The target was a RidA family protein.

Target sequence: MPDDERVKALFTEWGFSDAVVTGDTVYLSGVVAALRPGETDLKLAYTRAMDRLGIILGRAGVTWDDVVEMTTYHTDIPGQMPTFKEVKHLYVKAPFPAWTAIGITRLVPDNGITEIKLVAKLPKKKDGSGTP

Starting binder sequence: SERKIKYLNESMEDLRKLMRKLKRRGDYDFYERAKKLYKYLKYIKENGEFDRLMDILRDVAELMEKVRREENQ

The predicted pose of the binder on its target:
């Protein structure tokens, strides 16, 4: 979460966290990719959303490589999926997370095109401290 | 609501101050980023689209943080 009292107050009003860590699992709230007034290039909306997800992952002590599940909610799969896949490949590398993509009517903000929900796992220490 | 208008006005003032500083320093890349956010805040205020406020305030806070980090390098 950004260090801004106004942003923190709005998170409290809506009642959610950017990420919740429980055990070795990190659950991220969905981030909405949205077009700003006058924007037509979907890559801009997706890049902003993916960059924000990267910041949230980093604050939780994980990276894109630690993501095990991605769920995406698209307002227009035929029109959006090619661009989404192109941008996703810049951040998400093999071995790939489990991925589900679903078409929906709309997102909370009316300028939203895709919402991206991630689940990640905290990495184990290299010294083998994680006993079976 | 009255609180959301207050947050909008405060964030717009923060950006106005930041834009003056960036323009004086010749930092036109960050200046243009701040200007776009200012215009979007103004759009939200004029059109009463306050459900977008949390996301845009996050963008403003992140831009200001990035500017501070690069000042310290």
């Amino acid at each position: 979460m950004p260090d801004d009292e106004r942003v923190k107050a709005l998170f409290t009003e809506w009642g959610f966290s950017d990420a919740v860590v429980t055990g070795d699992t990190v659950y991220l709230s969905g981030v909405v990719a949205a077009l700003r007034p006058g924007e037509t290039d979907l890559k801009l909306a997706y890049t902003r959303a993916m960059d924000r997800l990267g910041i949230i992952l980093g604050r939780a002590g994980v990276t894109w490589d630690d993501v095990v599940e991605m769920t995406t909610y698209h307002t227009d799969i035929p029109g959006q999926m090619p661009t989404f896949k192109e941008v996703k490949h810049l951040y998400v590398k093999a071995p790939f997370p489990a991925w589900t993509a679903i078409g929906i009517t709309r997102l909370v903000p009316d300028n939203g095109i895709t919402e991206i929900k991630l689940v990640a796992k905290l990495p184990k220490k290299k010294d083998g401290s994680g006993t079976p | 609501s009255e609180r959301k208008i207050k947050y909008l006005n405060e964030s717009m003032e923060d950006l106005r101050k930041l834009m003056r500083k960036l323009k004086r320093r010749g930092d036109y890349d960050f200046y243009e980023r701040a200007k776009k956010l200012y215009k979007y805040l103004k759009y939200i205020k004029e059109n009463g689209e306050f459900d977008r406020l949390m996301d845009i305030l996050r963008d403003v806070a992140e831009l200001m943080e990035k500017v501070r980090r690069e000042e310290n390098q």

All structures and binding outcomes described here were predicted by computation, and none was measured in an experiment.

The mutant Y40P/R58P/A61V was predicted to destabilize the complex. In the starting binder, Y40 on helix 2 had rested against the target's loop residues R36 and P37. On helix 3, A61 had met target D4, while R58 had lain against target P2, V7, F11 and R52 and formed a salt bridge with D18. The mutant could not be placed reliably on the target. Two prolines may have disrupted the helices, though no edit was tested alone.

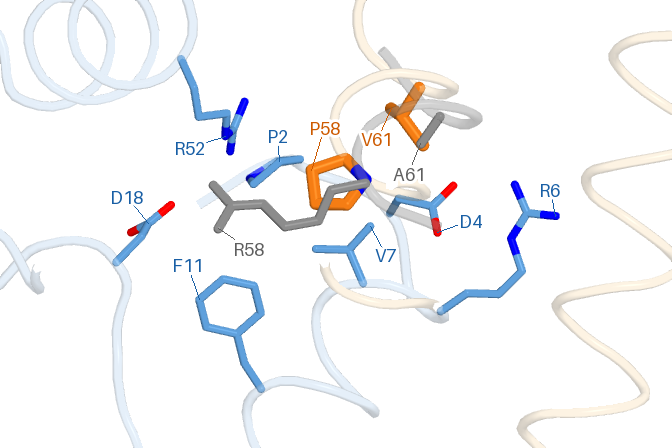
R58P and A61V are shown near target D4, V7, F11, D18 and R52, with old side chains in gray, new ones in orange and target residues in blue. Each close-up shows one of several predicted models, with close polar atoms joined by dashes; the text counts only contacts that most of the models share.

L37N/D51V/L57F was expected to reduce affinity. All three binder positions had made only glancing contacts: L37 on helix 2 with target R36, and, on helix 3, D51 with target V108 and L57 with target R6, V7 and L10. The mutant had no well-defined binding mode, and such light contacts did not explain why.

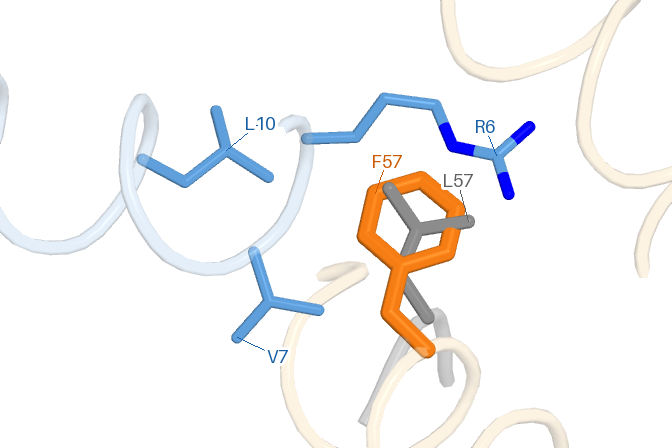
L57F is overlaid on the earlier design's pose beside target R6, V7 and L10.

With L37W alone, the modelled interaction got weaker. The leucine had only grazed target R36, yet tryptophan left the binder's placement uncertain. The large indole may have crowded the target loop or the binder's own helices.

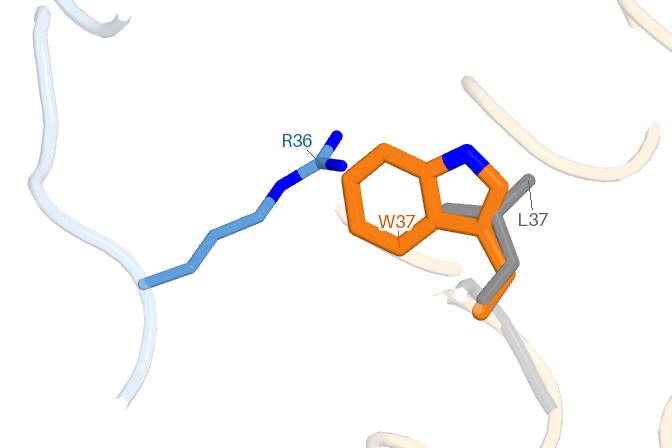
L37W is superimposed on the earlier design's pose near target R36.

Y40W/L53Y/D55Y was predicted to impair binding. Binder Y40 had leaned on target R36 and P37, while on helix 3 L53 had contacted target L10 and D55 had brushed target R52. No dependable arrangement emerged for the mutant. Three bulkier side chains and a lost negative charge were all plausible causes, but could not be separated.

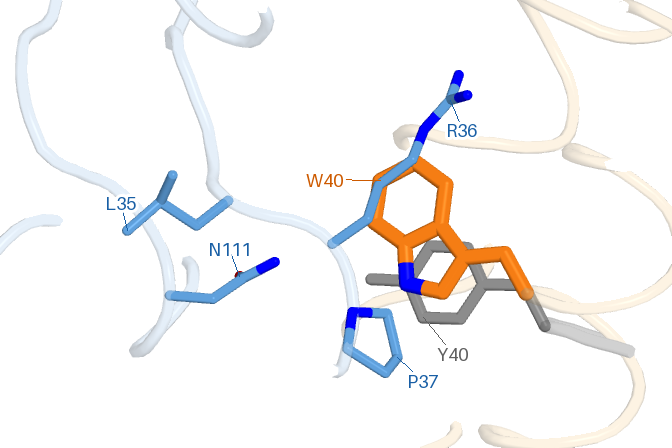
Y40W is shown with target L35, R36, P37 and N111.

Y7L left predicted binding essentially unchanged. The tyrosine on binder helix 1 had covered R6, A9 and L10 of the target's first helix. Leucine kept R6 and L10, and elsewhere binder D51 gained contact with target V108 and binder A61 with target D3. An aliphatic side chain apparently served as well as the ring. The starting sequence remained the working design, the one on which each mutant was built.

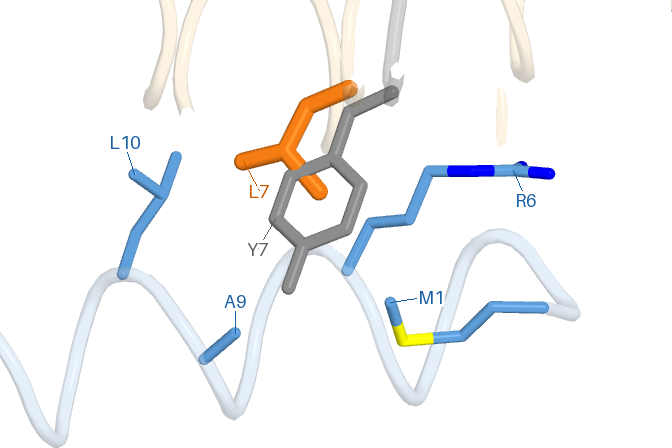
Y7L is shown beside target R6, A9 and L10.

S11T made no appreciable difference to expected affinity and was not kept. The serine on helix 1 had just reached target R6, whereas threonine formed a hydrogen bond to it. A surface hydrogen bond competes with water, which may be why this one brought no benefit.

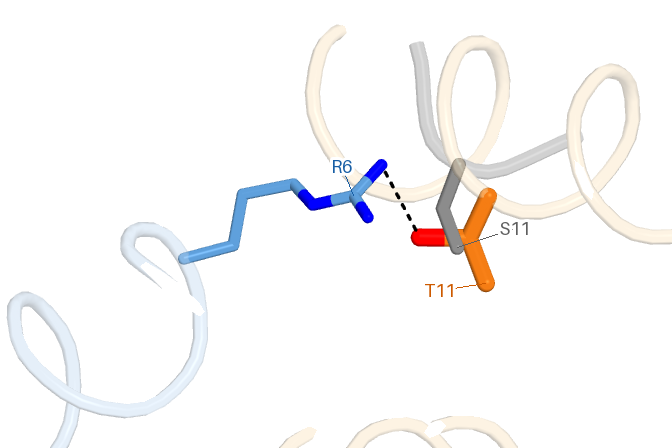
S11T is shown next to target R6.

Y7L/R52M/R58Q was predicted to stabilize the complex and became the working design. Binder L7 again lay against target R6 and L10. On helix 3, binder R52 had paired with target D110 and touched N111, whereas methionine settled against target P37. Binder Q58 gave up the arginine's salt bridge to target D18 but kept contact with target V7 and R52, without holding a positive charge beside the latter. Binder D55 also gained a salt bridge to target R36, binder I56 came against that same arginine, and binder E10 added a backbone hydrogen bond with target R6.

Since Y7L alone had been neutral, the gain probably involved one or both arginine replacements. Less positive charge on helix 3 would suit a surface bearing target R36 and R52.

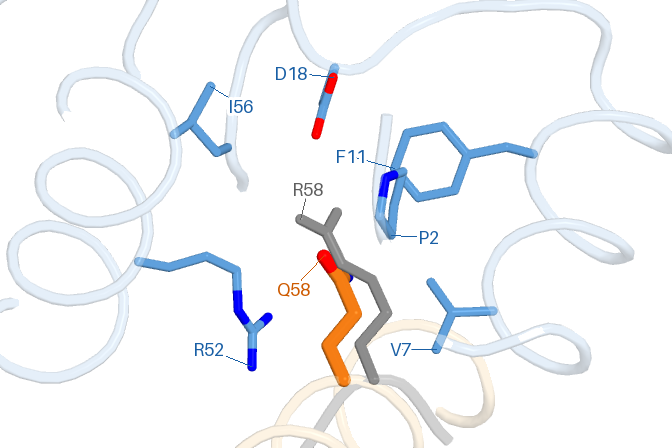
R58Q is shown among target P2, V7, F11, D18 and R52.

The modelled interaction was about as strong with E13R, which was not carried forward. Neither side chain at this helix 1 position held a lasting contact with the target, which probably made the charge reversal tolerable. The backbone hydrogen bond between binder E10 and target R6 disappeared at no evident cost.

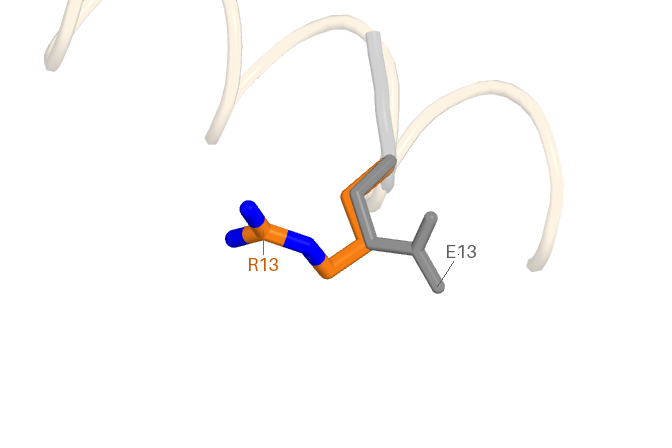
The binder edit E13R is shown with no target residue near enough to draw.

D59S was expected to enhance affinity and joined the working design. The aspartate on helix 3 had formed salt bridges with target R36 and R52, and serine hydrogen-bonded to both instead. Farther along the helix, A61 and M64 gained contact with target D3, while binder E10 lost its backbone hydrogen bond with target R6. The smaller polar residue may have let helix 3 seat better while still engaging both arginines.

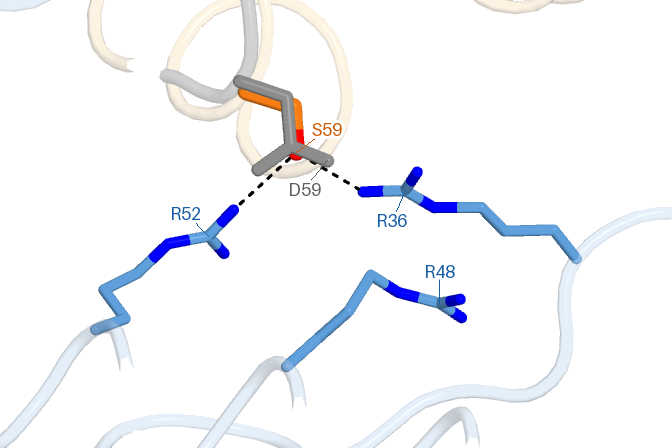
D59S is shown with target R36, R48 and R52.

E10R was predicted to impair binding severely. The glutamate on helix 1 had lain along target R6 and formed a salt bridge with it. Arginine lost both interactions and touched target M1 instead, probably because its positive charge was repelled by target R6.

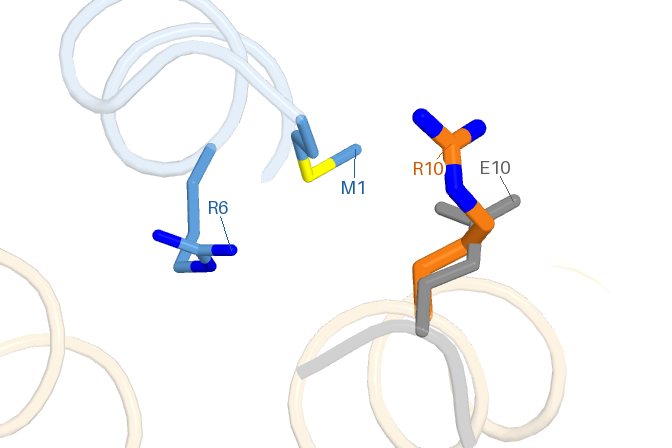
E10R is shown near target M1 and R6.

With R3Y/D51G/D55E, the modelled interaction got much weaker. On helix 1, Y3 traded the arginine's salt bridge with target E13 for contact with target A9. On helix 3, G51 kept only a trace of the contact with target P109, while E55 retained the salt bridges to target R36 and R52 and added one to R48. Binder S11 gained a hydrogen bond to target R6, but binder Q58 lost target F11, and binder A61 and M64 lost target D3. The longer acid may have displaced helix 3, though the flexible glycine or the loss of binder R3 could equally have been responsible.

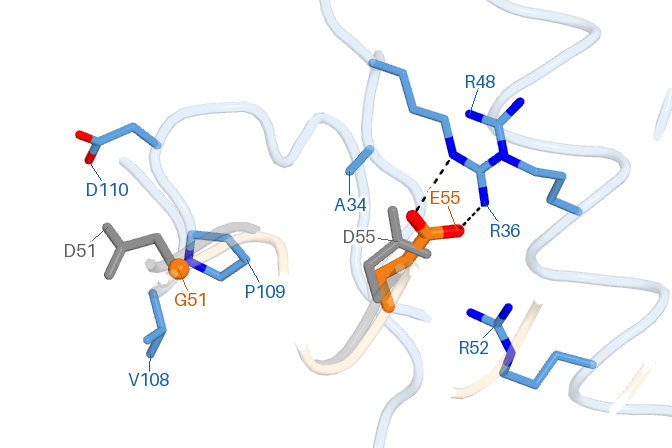
D55E and D51G are shown with target R36, R48, R52 and P109.

D55S was predicted to destabilize the complex greatly. The aspartate had bridged target R36 and R52 and made a backbone hydrogen bond with the latter. With serine, the binder found no reliable position. The same substitution had helped one helical turn away at position 59, which suggested that the two arginines needed a negative charge specifically at position 55.

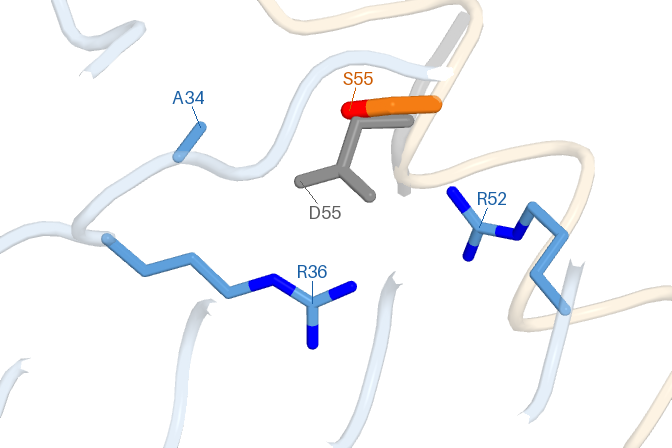
D55S is overlaid on the earlier design's pose near target A34, R36 and R52.

K4Y was predicted to improve binding and was added to the working design. This helix 1 lysine had paired with target E13 in the starting complex, but by now had no persistent partner. Tyrosine lay against target L10 and E13, and binder L57 also closed onto target L10, although binder Q58 lost target F11. The ring probably helped by extending the nonpolar cover over the target's first helix.

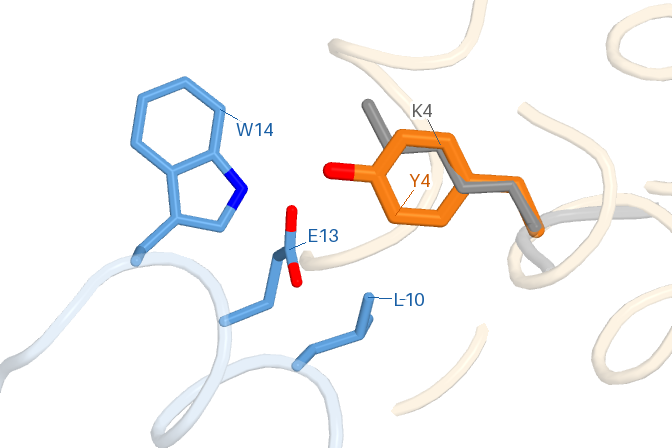
K4Y is shown beside target L10, E13 and W14.

M64G was expected to reduce affinity sharply. The methionine on helix 3 had rested against target D3, whereas glycine only skimmed target P2. Binder V60 gained contact with P2, but target D3 also lost its contact with binder A61 and its salt bridge with binder R68. Removing the side chain, perhaps together with glycine's poor helix propensity, seemed to loosen this whole end of the interface.

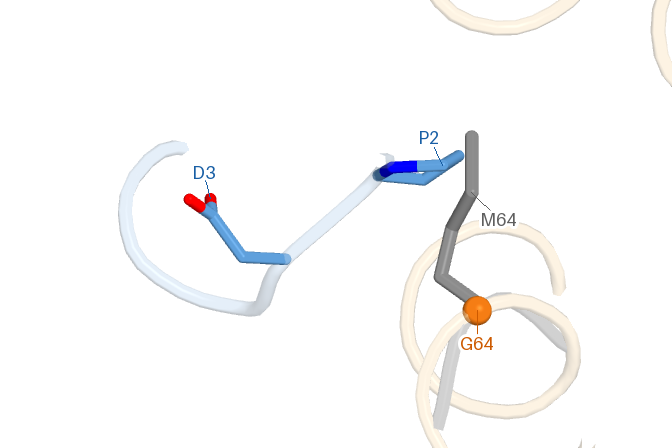
M64G is shown with target P2 and D3.

Predicted stability held about level with E71D, and the edit was not retained. Neither acid, near the end of helix 3, engaged the target consistently. A hydrogen bond appeared between binder D51 and the backbone of target D110, without apparent benefit.

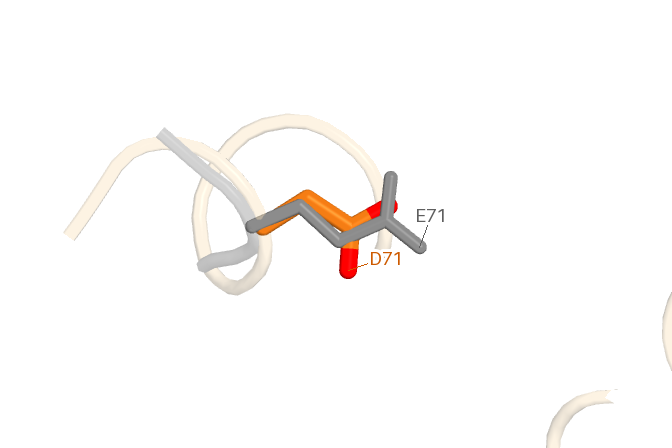
E71D is shown with no target residue within drawing distance.

S11Y made the modelled interaction far weaker. The serine had by now nestled against target R6. Tyrosine kept that contact and hydrogen-bonded to target D4, while binder Y4 gained a hydrogen bond to target E13 and binder Q58 regained target F11. However, binder L7, M52 and I56 lost target L10, P37 and R36, respectively, and binder E49 came near the like charge of target D110. Since threonine had been tolerated here earlier, the much larger ring probably made its own contacts by shifting the binder away from others.

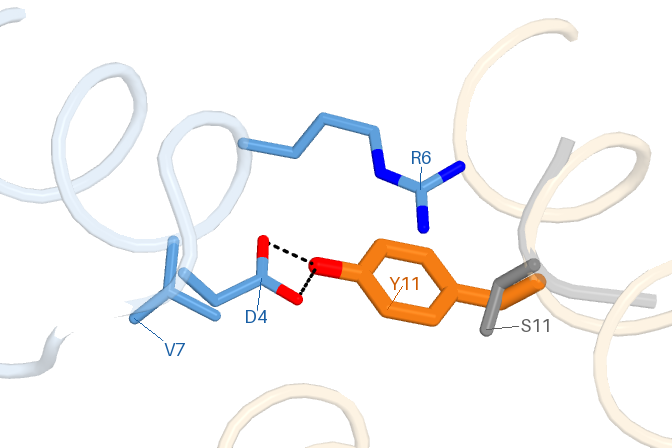
S11Y is shown among target D4, R6 and V7.

R16E/E46Q/M64F was predicted to impair binding heavily. Binder R16 on helix 1 and E46 on helix 2 had had no regular target partners, while M64 had contacted target D3. The mutant's position on the target was unresolved. A rigid ring may have fitted less well than flexible methionine, but the charge changes could also have disturbed the binder.

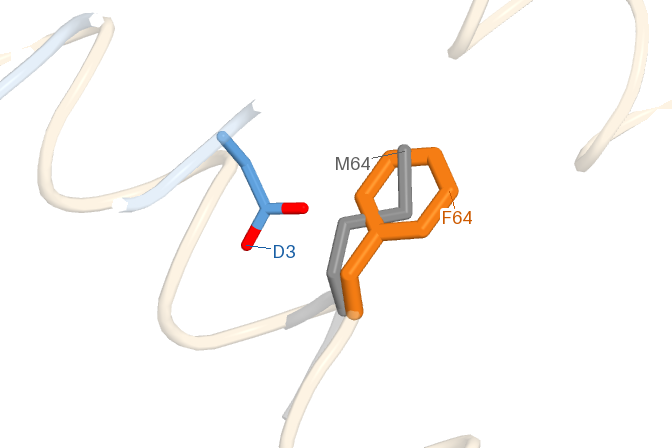
M64F is superimposed on the earlier design's pose beside target D3.

K6R/S11T/K36A was expected to reduce affinity. Binder positions 6 on helix 1 and 36 on helix 2 made no sustained target contact before or after, and T11 touched target R6 more lightly than serine had. Binder Y4 and Y40 gained hydrogen bonds to target E13 and N111, respectively, and binder L57 reached target R6. Meanwhile binder Y4 and L7 both left target L10, and binder M52 left target P37. The lost nonpolar contacts may have outweighed the gains, but no single edit could be blamed, particularly as S11T had been neutral in the starting design.

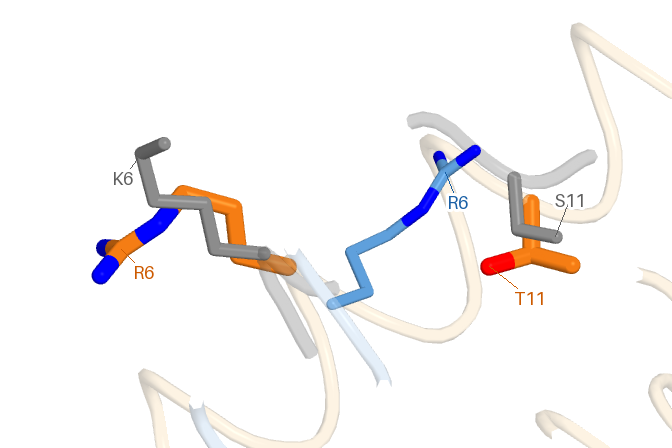
The binder edits S11T and K6R are shown with target R6.

L7H was predicted to destabilize the complex substantially. Leucine had lain against target R6 and L10, and histidine left the binding mode uncertain. Tyrosine and leucine had both served at this position, so the likely difficulty was that the polar imidazole offered too little hydrophobic surface to target L10.

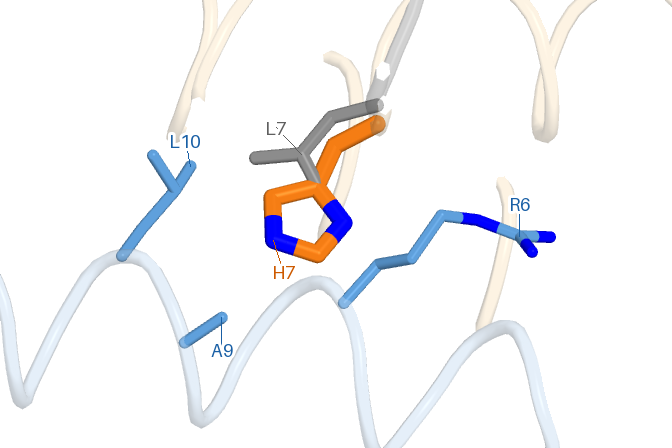
L7H is overlaid on the earlier design's pose near target R6, A9 and L10.

The best design overall carried K4Y/Y7L/R52M/R58Q/D59S. It was predicted to bind far better than the starting design, and its interface was modelled with confidence.

Final binder sequence: SERYIKLLNESMEDLRKLMRKLKRRGDYDFYERAKKLYKYLKYIKENGEFDMLMDILQSVAELMEKVRREENQ

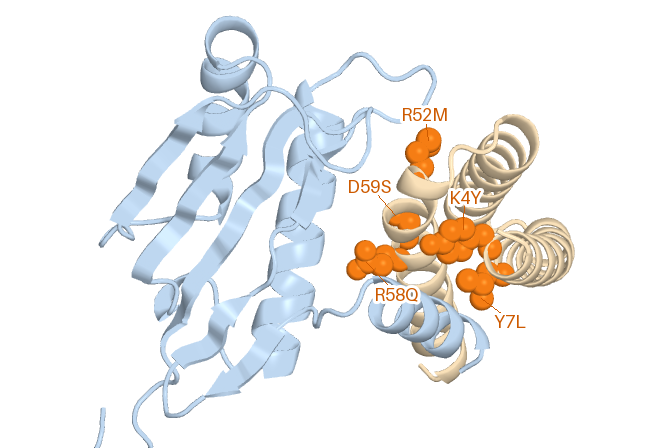
The whole final complex is shown with the target in pale blue, the binder in pale orange and the side chains that differ from the start as orange spheres.

Against this target, the predictions favored nonpolar cover around target L10, supplied by binder Y4, L7, L53, M54 and L57. Tyrosine was preferred to lysine at position 4, and position 7 accepted leucine or tyrosine. Complementary charges bordered this patch, with binder E10 and D14 facing target R6 and binder R3 facing target E13, although only E10 was tested alone. Opposite target R36 and R52, the predictions favored aspartate at binder position 55 and a small polar serine at 59, with E62 supplying a further salt bridge. Uncharged M52 and Q58 were favored as part of a joint change, M52 joining binder Y40 and Y43 around target P37. Methionine was the preferred side chain at binder position 64, beside target D3.

The predictions disfavored arginine at binder position 10, histidine at 7, bulky aromatics at 11 or 37, loss of the acid at 55 and glycine at 64, and probably also prolines within the helices. Added hydrogen bonds and salt bridges generally brought no predicted gain when the close fit against target D3, L10 or P37 was lost along the way.